# Mutating an antibody Fv against a DUF3791 domain-containing protein

A tyrosine set among aspartates on one helix marks the site studied here, on a DUF3791 domain-containing protein from the FCB group. The binder was an antibody Fv. All structures and binding effects below were predicted by computer, and none was measured.

Target: MTYEQLDFTTYCIGLLACRLGMNQRDVYDKLKESSILDDYIVKAYEVLHTFSSDYIADDLLGYMKEKGVIE

Starting Fv: VH: EVQLVESGGGLVQPGGSLRLSCVASGFTDDYYRMNWVRQAPGKGLEWLSYITSYDGYIYYADSVKGRFTISRDNAKNSMYLQMNSLRAEDTAVYYCVRRVYGRSRGGSPFTFESWGQGTLVTVSS VL: DIVMTQSPLSLPVTPGEPASISCRSSQSLLLFDRIKLDWYLQKPGQSPQLLIYLASNRASGVPDRFSGSGSGTDFTLKISRVEAEDVGVYYCMQNFGTYTFGQGTRLEIK

A model of the two together, with the target as the first chain:
């Protein structure tokens, strides 16, 4: 994981914590449990970080729902 | 159930202006996007613009950037499309479309799920 | 900008027979394992409605005779046995950072 990927991952966790009304640790745990953190946020960094923050948040929330880690 | 009702369509001359309204009811979630999509007579669908519900962030398609302005009044559950410098090619049915976060229907929370009936805009001399 | 191209633009079908609609994007819609492609149906006199999301998932209430498939740039919507209620215009739409519809495919009963 590069520094840029780590920074982006931290940013995504913050976005989701705000949108879900959850603390960042719980968001991290759900992203890790679903493999979205390691397999999507990190690996798709080169494309995903170019999108708007609203698109990123909506996309990640949708993916978390698909994986069953949120309602 | 979510219901969307567009209004404000009509006949306008080229170069004129028109303001469309969309009133939403059945609203249940804090996070959703309101969109304008149009369909010229006999043509396909064209996405135009959206505004987010929580911070009012705004995006435009290149075809309307600079001429159209989207806005929202959360107290009235209403969205507006101000159309300026209208051209004949802007003649279309204009749909208000809701994109939602957190819906349980069908397992897809972020699609264009609710569409209004449309309002016709005719730009002609 | 991502260009979406559908074929055919007009599709007359005998009731009970299969139908197939193609959609092609000017760039890959694959982001990791998710294909950012949806299908909509606009029945005569109605607003469009969602049929398929993420290339292959049926929306709620959509009959299982509808199926979607595809790869990064080439996508197909299939109807195994066309019914009279399936008449309308079918649109693919990309949601890869922005939104663009294809031109539409008009399905008609012949």
């Amino acid at each position: 994981m590069t520094y840029e990927q780590l920074d982006f991952t931290t940013y995504c966790i913050g976005l989701l914590a705000c949108r879900l009304g959850m603390n960042q640790r719980d968001v991290y745990d759900k992203l890790k449990e679903s493999s979205i953190l390691d397999d999507y946020i990190v690996k798709a960094y080169e494309v995903l970080h170019t999108f708007s923050s609203d698109y990123i948040a909506d996309d990640l929330l949708g993916y978390m729902k698909e994986k069953g880690v949120i309602e | 159930e979510v219901q969307l009702v567009e209004s404000g369509g009509g006949l306008v001359q080229p170069g004129g202006s028109l303001r469309l309204s969309c009133v939403a009811s059945g609203f249940t979630d804090d996070y959703y996007r309101m969109n304008w999509v149009r369909q010229a007579p006999g043509k396909g669908l064209e996405w135009l613009s959206y505004i987010t519900s929580y911070d009012g962030y705004i995006y435009y398609a290149d075809s309307v950037k600079g001429r159209f302005t989207i806005s929202r009044d959360n107290a009235k559950n209403s969205m507006y499309l101000q159309m300026n410098s209208l051209r004949a090619e802007d003649t279309a049915v204009y749909y208000c479309v809701r994109r939602v976060y957190g819906r349980s229907r069908g397992g897809s929370p972020f699609t264009f799920e609710s569409w209004g009936q449309g309002t016709l805009v005719t730009v002609s001399s | 900008d991502i260009v979406m191209t559908q074929s055919p633009l007009s599709l007359p079908v005998t009731p009970g027979e299969p139908a197939s609609i193609s959609c092609r994007s000017s760039q890959s819609l694959l982001l990791f394992d998710r294909i950012k492609l949806d299908w909509y149906l606009q029945k005569p006199g109605q607003s469009p409605q969602l049929l398929i999301y993420l290339a292959s998932n049926r929306a709620s209430g959509v009959p299982d005779r509808f199926s979607g498939s595809g790869s990064g740039t080439d996508f197909t919507l299939k109807i195994s046995r066309v019914e009279a209620e399936d008449v309308g215009v079918y649109y693919c739409m990309q949601n890869f950072g922005t939104y663009t519809f294809g031109q539409g495919t008009r399905l008609e009963i012949k």

Numbering runs sequentially along each chain, without an antibody scheme. Each mutant was built on, and compared with, the best design so far, called the reference. Mutations came in groups, so no single one could be given the credit or blame.

1. The first mutant had heavy-chain lysine in place of Arg33, arginine in place of Tyr54 and lysine in place of Gly102. According to the prediction, these made the binder far worse at holding the target. No reliable pose emerged, leaving only the old contacts as clues. Arg33 had formed a salt bridge with target Asp58, Tyr54 had rested on target Arg19, and the Gly102 backbone had hydrogen-bonded to target Lys65. The new charges at 54 and 102 may have been repelled by those basic residues.

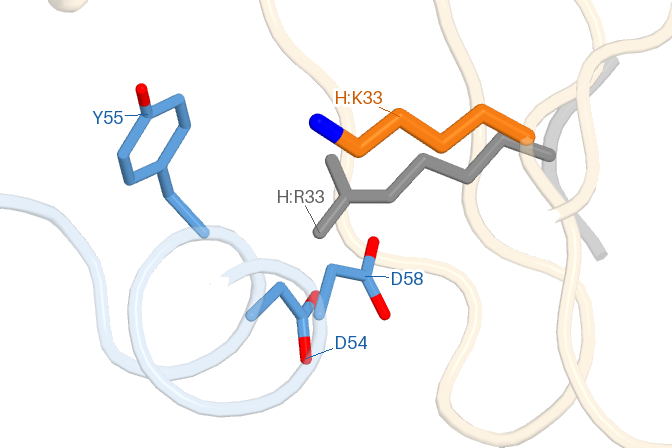
Lysine (orange) in place of heavy-chain Arg33 (gray), laid onto the reference pose by target Asp54, Tyr55 and Asp58 (blue). The close-ups each come from a single predicted structure, whose polar contacts are dashed; only those that persist from model to model count as bonds in the text.

2. Next came serine in place of heavy-chain Gly102, with light-chain phenylalanine in place of Arg34 and glutamine in place of Phe96. My reading of the prediction was that these greatly weakened binding. The complex could not be modelled with confidence. Phenylalanine could not replace Arg34's salt bridges to target Asp59 and Glu66, and polar glutamine probably suited target Val47 and Phe51 less than Phe96 had.

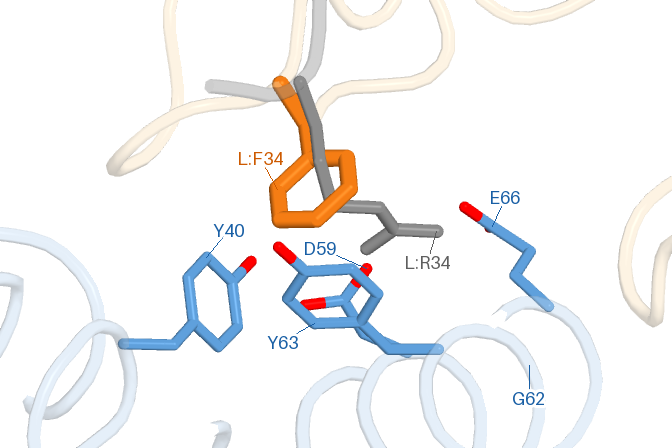
Phenylalanine in place of light-chain Arg34, laid onto the reference pose near target Asp59, Tyr63 and Glu66.

3. This mutant combined heavy-chain lysine in place of Arg33 and tryptophan in place of Tyr101 with light-chain arginine in place of Phe32 and aspartate in place of Asn95. With these, the binder was predicted to grip the target far better. Lys33 formed salt bridges to both target Asp54 and Asp58, while Trp101 stayed against target Leu61. Asp95 kept the backbone hydrogen bond to target Tyr55 and added another, and light-chain Lys36 also bonded to that tyrosine. Arg32 bonded to the backbone of target Asp39, though it lay near the like charge of target Lys43. The richer polar network plausibly explained the gain, and this became the reference.

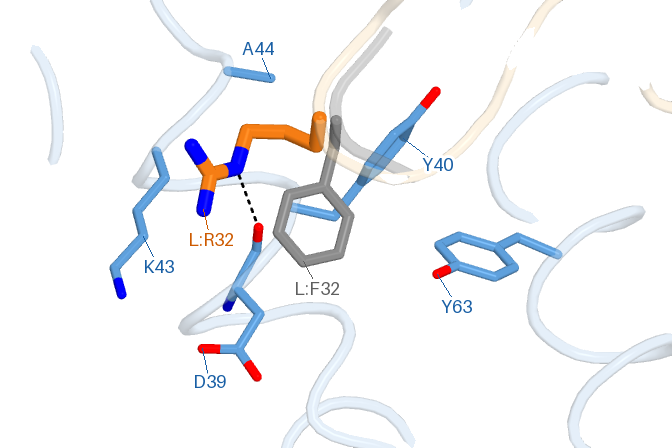
Arginine in place of light-chain Phe32, by target Asp39, Tyr40, Lys43 and Ala44.

4. Heavy-chain phenylalanine in place of Tyr57 and aspartate in place of Ser104 accompanied lysine in place of light-chain Asp33. As a result, predicted affinity fell sharply. No dependable pose was found. Tyr57 had leaned on target Asp54, and Ser104 had made no lasting contact. Asp33 had hydrogen-bonded to target Tyr63, a bond that reversing the charge may have disrupted.

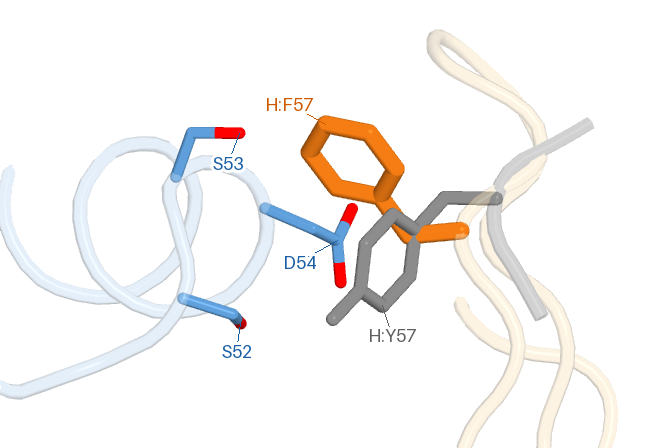
Phenylalanine in place of heavy-chain Tyr57, laid onto the reference pose near target Ser52 and Asp54.

5. Asparagine in place of heavy-chain Arg103 joined light-chain phenylalanine in place of Leu31 and glutamate in place of Asp33. The prediction made this binder much worse at holding the target. Its placement was uncertain. Arg103 had only grazed the target, but Leu31 had nestled among target Tyr40, Ala44, Val47 and Leu48, where a rigid ring may not have fitted. The longer glutamate may also have misplaced the bond to target Tyr63.

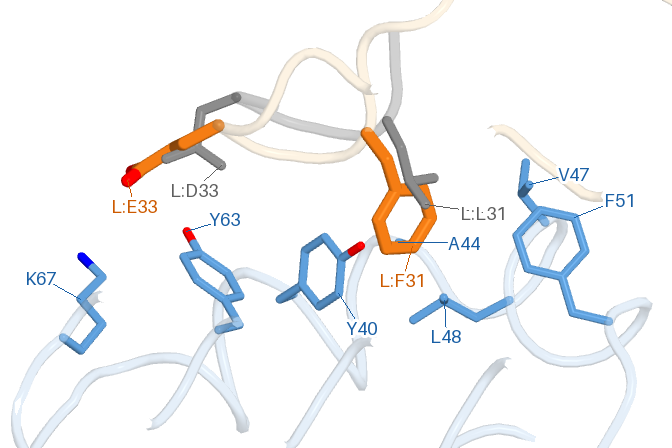
Phenylalanine and glutamate in place of light-chain Leu31 and Asp33, laid onto the reference pose near target Tyr40, Val47 and Tyr63.

6. The heavy chain took leucine in place of Tyr54, proline in place of Tyr57 and tyrosine in place of Arg105, and the light chain isoleucine in place of Phe96. Judging by the prediction, these weakened binding greatly. No convincing pose formed. The mutant gave up aromatic rings that had covered target Arg19, Asp54, Val47 and Phe51, plus the arginine bonded to the backbone of target Gly68. Proline may also have distorted CDR-H2.

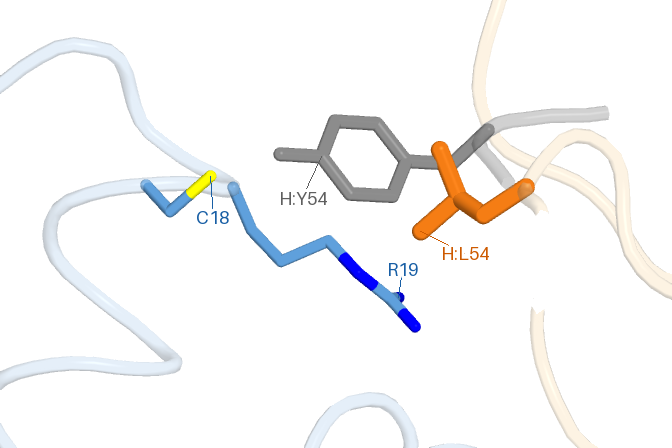
Leucine in place of heavy-chain Tyr54, laid onto the reference pose beside target Cys18 and Arg19.

7. Heavy-chain aspartate in place of Val100 and glycine in place of Ser108 came with threonine in place of light-chain Arg32. So mutated, the binder gripped the target far better in the model. Thr32 still lay against target Tyr40, Lys43 and Ala44, but without a positive charge beside that lysine, which perhaps relieved repulsion. The contacts explained little else: Asp100 made no stable contact, Gly108 only brushed the target, and hydrogen bonds to target Asp39, Tyr40 and Tyr63 disappeared. All three mutations were carried forward.

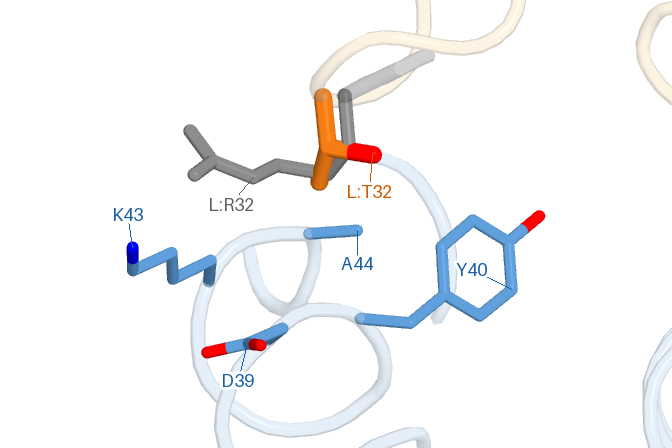
Threonine in place of light-chain Arg32, by target Tyr40, Lys43 and Ala44.

8. Heavy-chain tyrosine in place of Asp55 and asparagine in place of Gly108 were paired with tryptophan in place of light-chain Arg34. Computed affinity dropped steeply as a result. The pose was unresolved. Removing Asp55 from beside target Asp54 should have eased repulsion, but tryptophan could not keep Arg34's salt bridge to target Glu66. Asparagine may also have constrained CDR-H3 more than glycine had.

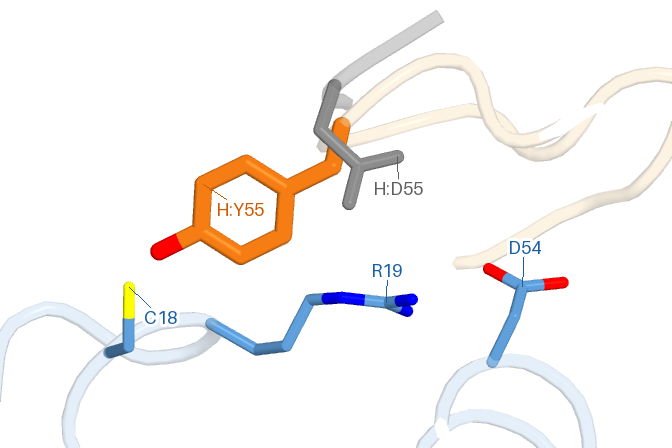
Tyrosine in place of heavy-chain Asp55, laid onto the reference pose near target Arg19 and Asp54.

9. The heavy chain received tryptophan in place of Tyr57, alanine in place of Pro109 and tyrosine in place of Phe110. According to the prediction, the binder became worse at holding the target. Trp57 lost touch with target Asp54, and Ala109 lost proline's slight contact with target Glu66. Phe110 had covered target Leu61, Gly62 and Lys65, whereas Tyr110 lay against target Asp58. The larger rings apparently bought no better packing.

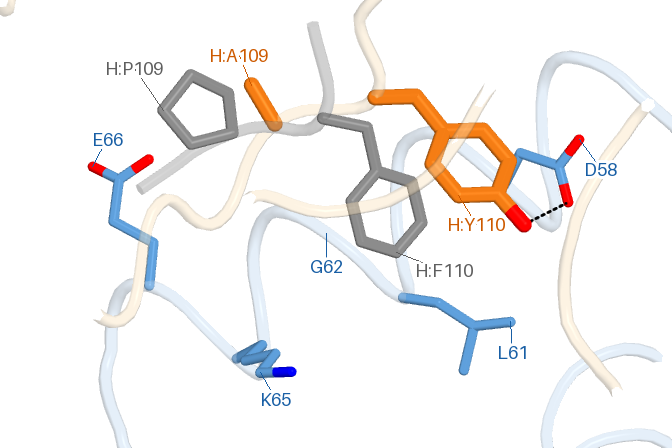
Tyrosine and alanine in place of heavy-chain Phe110 and Pro109, by target Asp58, Leu61 and Glu66.

10. Here the heavy chain had tyrosine in place of Trp101, glycine in place of Ser104 and methionine in place of Phe110. I took the prediction to mean that these strengthened binding. Trp101 had rested only on target Lys65, while the restored Tyr101 spread across target Asp58, Leu61, Gly62 and Lys65 and hydrogen-bonded to the Asp58 backbone. Flexible Met110 settled against that aspartate, perhaps freeing the surface Phe110 had occupied. Gly104 made no lasting contact. This became the reference.

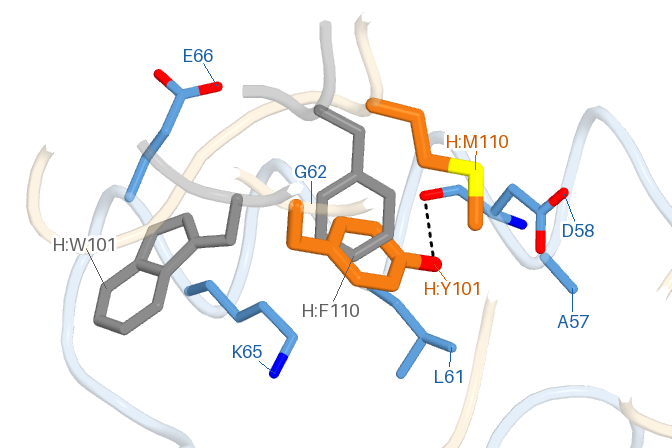
Tyrosine and methionine in place of heavy-chain Trp101 and Phe110, by target Asp58, Leu61, Gly62 and Lys65.

11. Heavy-chain serine in place of Tyr54 and valine in place of Tyr59 went with light-chain tyrosine in place of both Leu31 and Asp95. With these, the modelled grip was far worse. Ser54 bonded to the backbone of target Arg19, but Val59 lost target Ser52 and Tyr95 lost the bonds to target Tyr55. Tyr31 left leucine's site for target Phe51, suggesting that it was too bulky. The pose shifted, pulling heavy-chain Tyr101 off target Asp58.

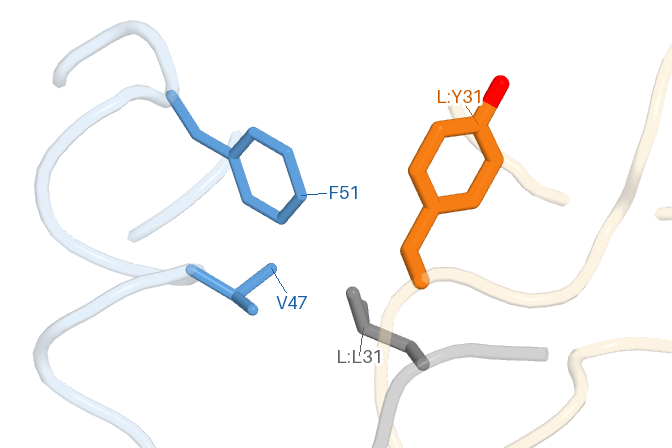
Tyrosine in place of light-chain Leu31, with the old binder laid onto the new pose near target Val47 and Phe51.

12. Threonine in place of heavy-chain Tyr59 accompanied light-chain tryptophan in place of Leu31 and lysine in place of Arg34. Expected affinity decreased greatly as a result. No trustworthy pose was obtained. Threonine may have fallen short of target Ser52, and tryptophan probably crowded leucine's site. Lysine kept the charge for target Glu66 but lacked arginine's flat end, which suits tyrosines such as target Tyr40 and Tyr63.

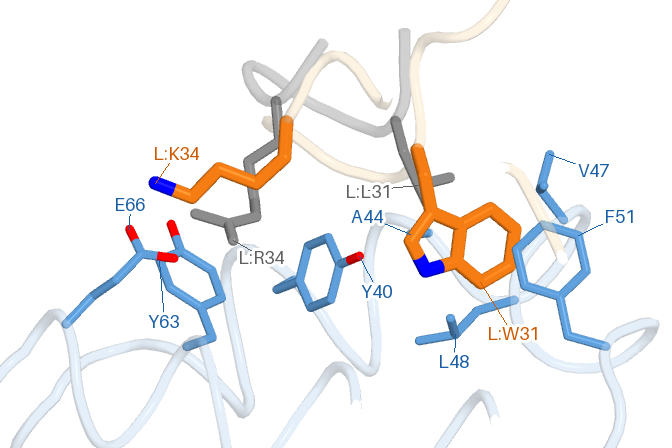
Tryptophan and lysine in place of light-chain Leu31 and Arg34, laid onto the reference pose near target Tyr40, Val47 and Glu66.

13. Heavy-chain histidine in place of Thr52 and phenylalanine in place of Tyr101 joined alanine in place of light-chain Gly97. By the prediction, these left the binder far worse at holding the target. His52 gained a hydrogen bond to target Asp58, but Phe101, lacking a hydroxyl, lost its hold on that residue. Ala97 lost glycine's backbone bond to target Tyr55, perhaps because its methyl group did not fit. The pose moved, and CDR-L1 lost some of its packing.

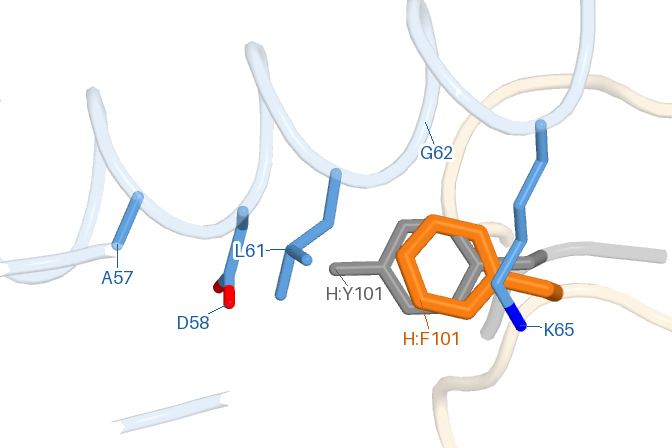
Phenylalanine in place of heavy-chain Tyr101, by target Asp58, Leu61, Gly62 and Lys65.

14. The heavy chain took isoleucine in place of Tyr31, histidine in place of Thr52 and arginine in place of Tyr101, and the light chain tyrosine in place of Arg34. My inference from the model was that binding weakened greatly. The pose remained undetermined. Tyr31 had lain against target Arg19 and bonded to its backbone, whereas Thr52 had scarcely reached the target. Arg101 may have been repelled by target Lys65, and Tyr34 could not form a salt bridge with target Glu66.

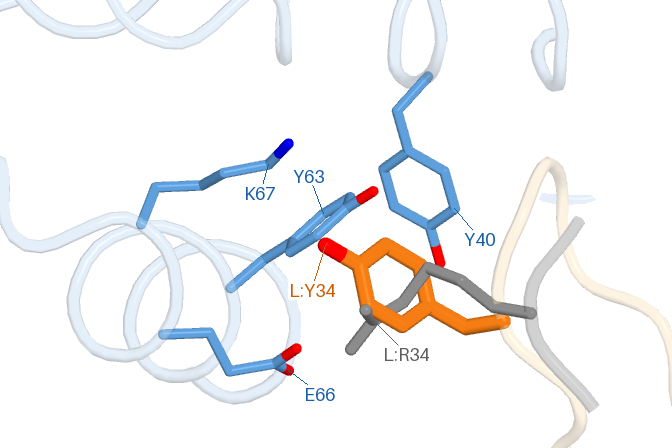
Tyrosine in place of light-chain Arg34, laid onto the reference pose near target Tyr40, Tyr63 and Glu66.

15. Aspartate in place of heavy-chain Tyr54 came with light-chain phenylalanine in place of Thr32 and asparagine in place of Asp95, both starting residues. With these, the binder was predicted to grip worse. The new aspartate failed to engage target Arg19 despite its opposite charge. Phe32 touched target Asp39 and Tyr40 but not Lys43 or Ala44, and Asn95 kept only the backbone bond to target Tyr55. A regained salt bridge from light-chain Arg34 to target Asp59 apparently did not compensate.

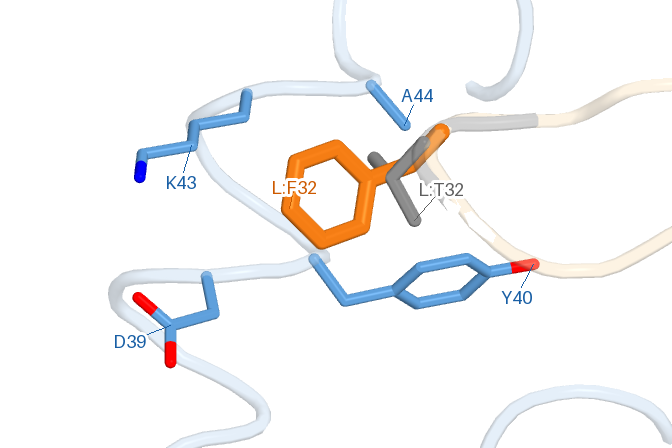
Phenylalanine in place of light-chain Thr32, by target Asp39, Tyr40, Lys43 and Ala44.

The best design overall was mutant 10, predicted to bind far better than the start, with a confidently modelled interface. It differed from the start by heavy-chain Lys33, Asp100, Gly104, Gly108 and Met110, and light-chain Thr32 and Asp95.

Final Fv: VH: EVQLVESGGGLVQPGGSLRLSCVASGFTDDYYKMNWVRQAPGKGLEWLSYITSYDGYIYYADSVKGRFTISRDNAKNSMYLQMNSLRAEDTAVYYCVRRDYGRGRGGGPMTFESWGQGTLVTVSS VL: DIVMTQSPLSLPVTPGEPASISCRSSQSLLLTDRIKLDWYLQKPGQSPQLLIYLASNRASGVPDRFSGSGSGTDFTLKISRVEAEDVGVYYCMQDFGTYTFGQGTRLEIK

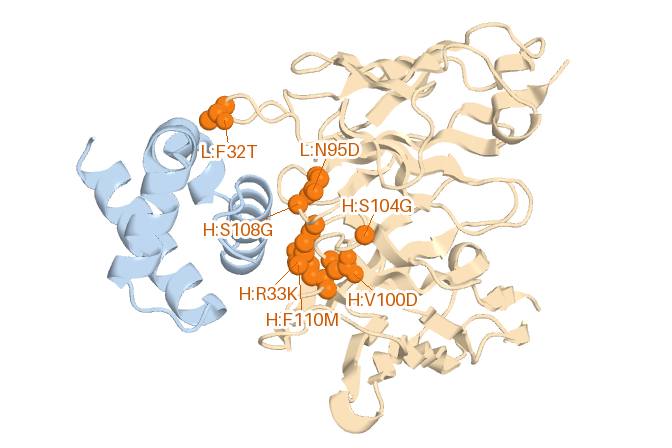
The final complex, with the target pale blue, the binder pale orange and side chains differing from the start as orange spheres.

The predictions favored positive side chains facing the target's acids: heavy-chain Lys33 at Asp58, light-chain Lys36 at Asp59 and light-chain Arg34 at Glu66. Target Tyr55 was best served by hydrogen bonds from light-chain Asp95 and the Gly97 backbone. On the heavy chain, the models preferred tyrosines at 31 and 54 against target Arg19, at 57 and 59 against target Asp54 and Ser52, and at 101 along the helix from target Asp58 to Lys65, with flexible Met110 nearby. On the light chain, they favored compact Leu31 and small, neutral Thr32 around target Tyr40 and Ala44, and aromatic Phe96 over target Val47 and Phe51.

Although no mutation was tested alone, the predictions argued against rings at light-chain 31, replacing light-chain Arg34 or Phe96, and giving up the CDR-H2 tyrosines. They also suggested keeping positive charge away from target Arg19, Lys43 and Lys65.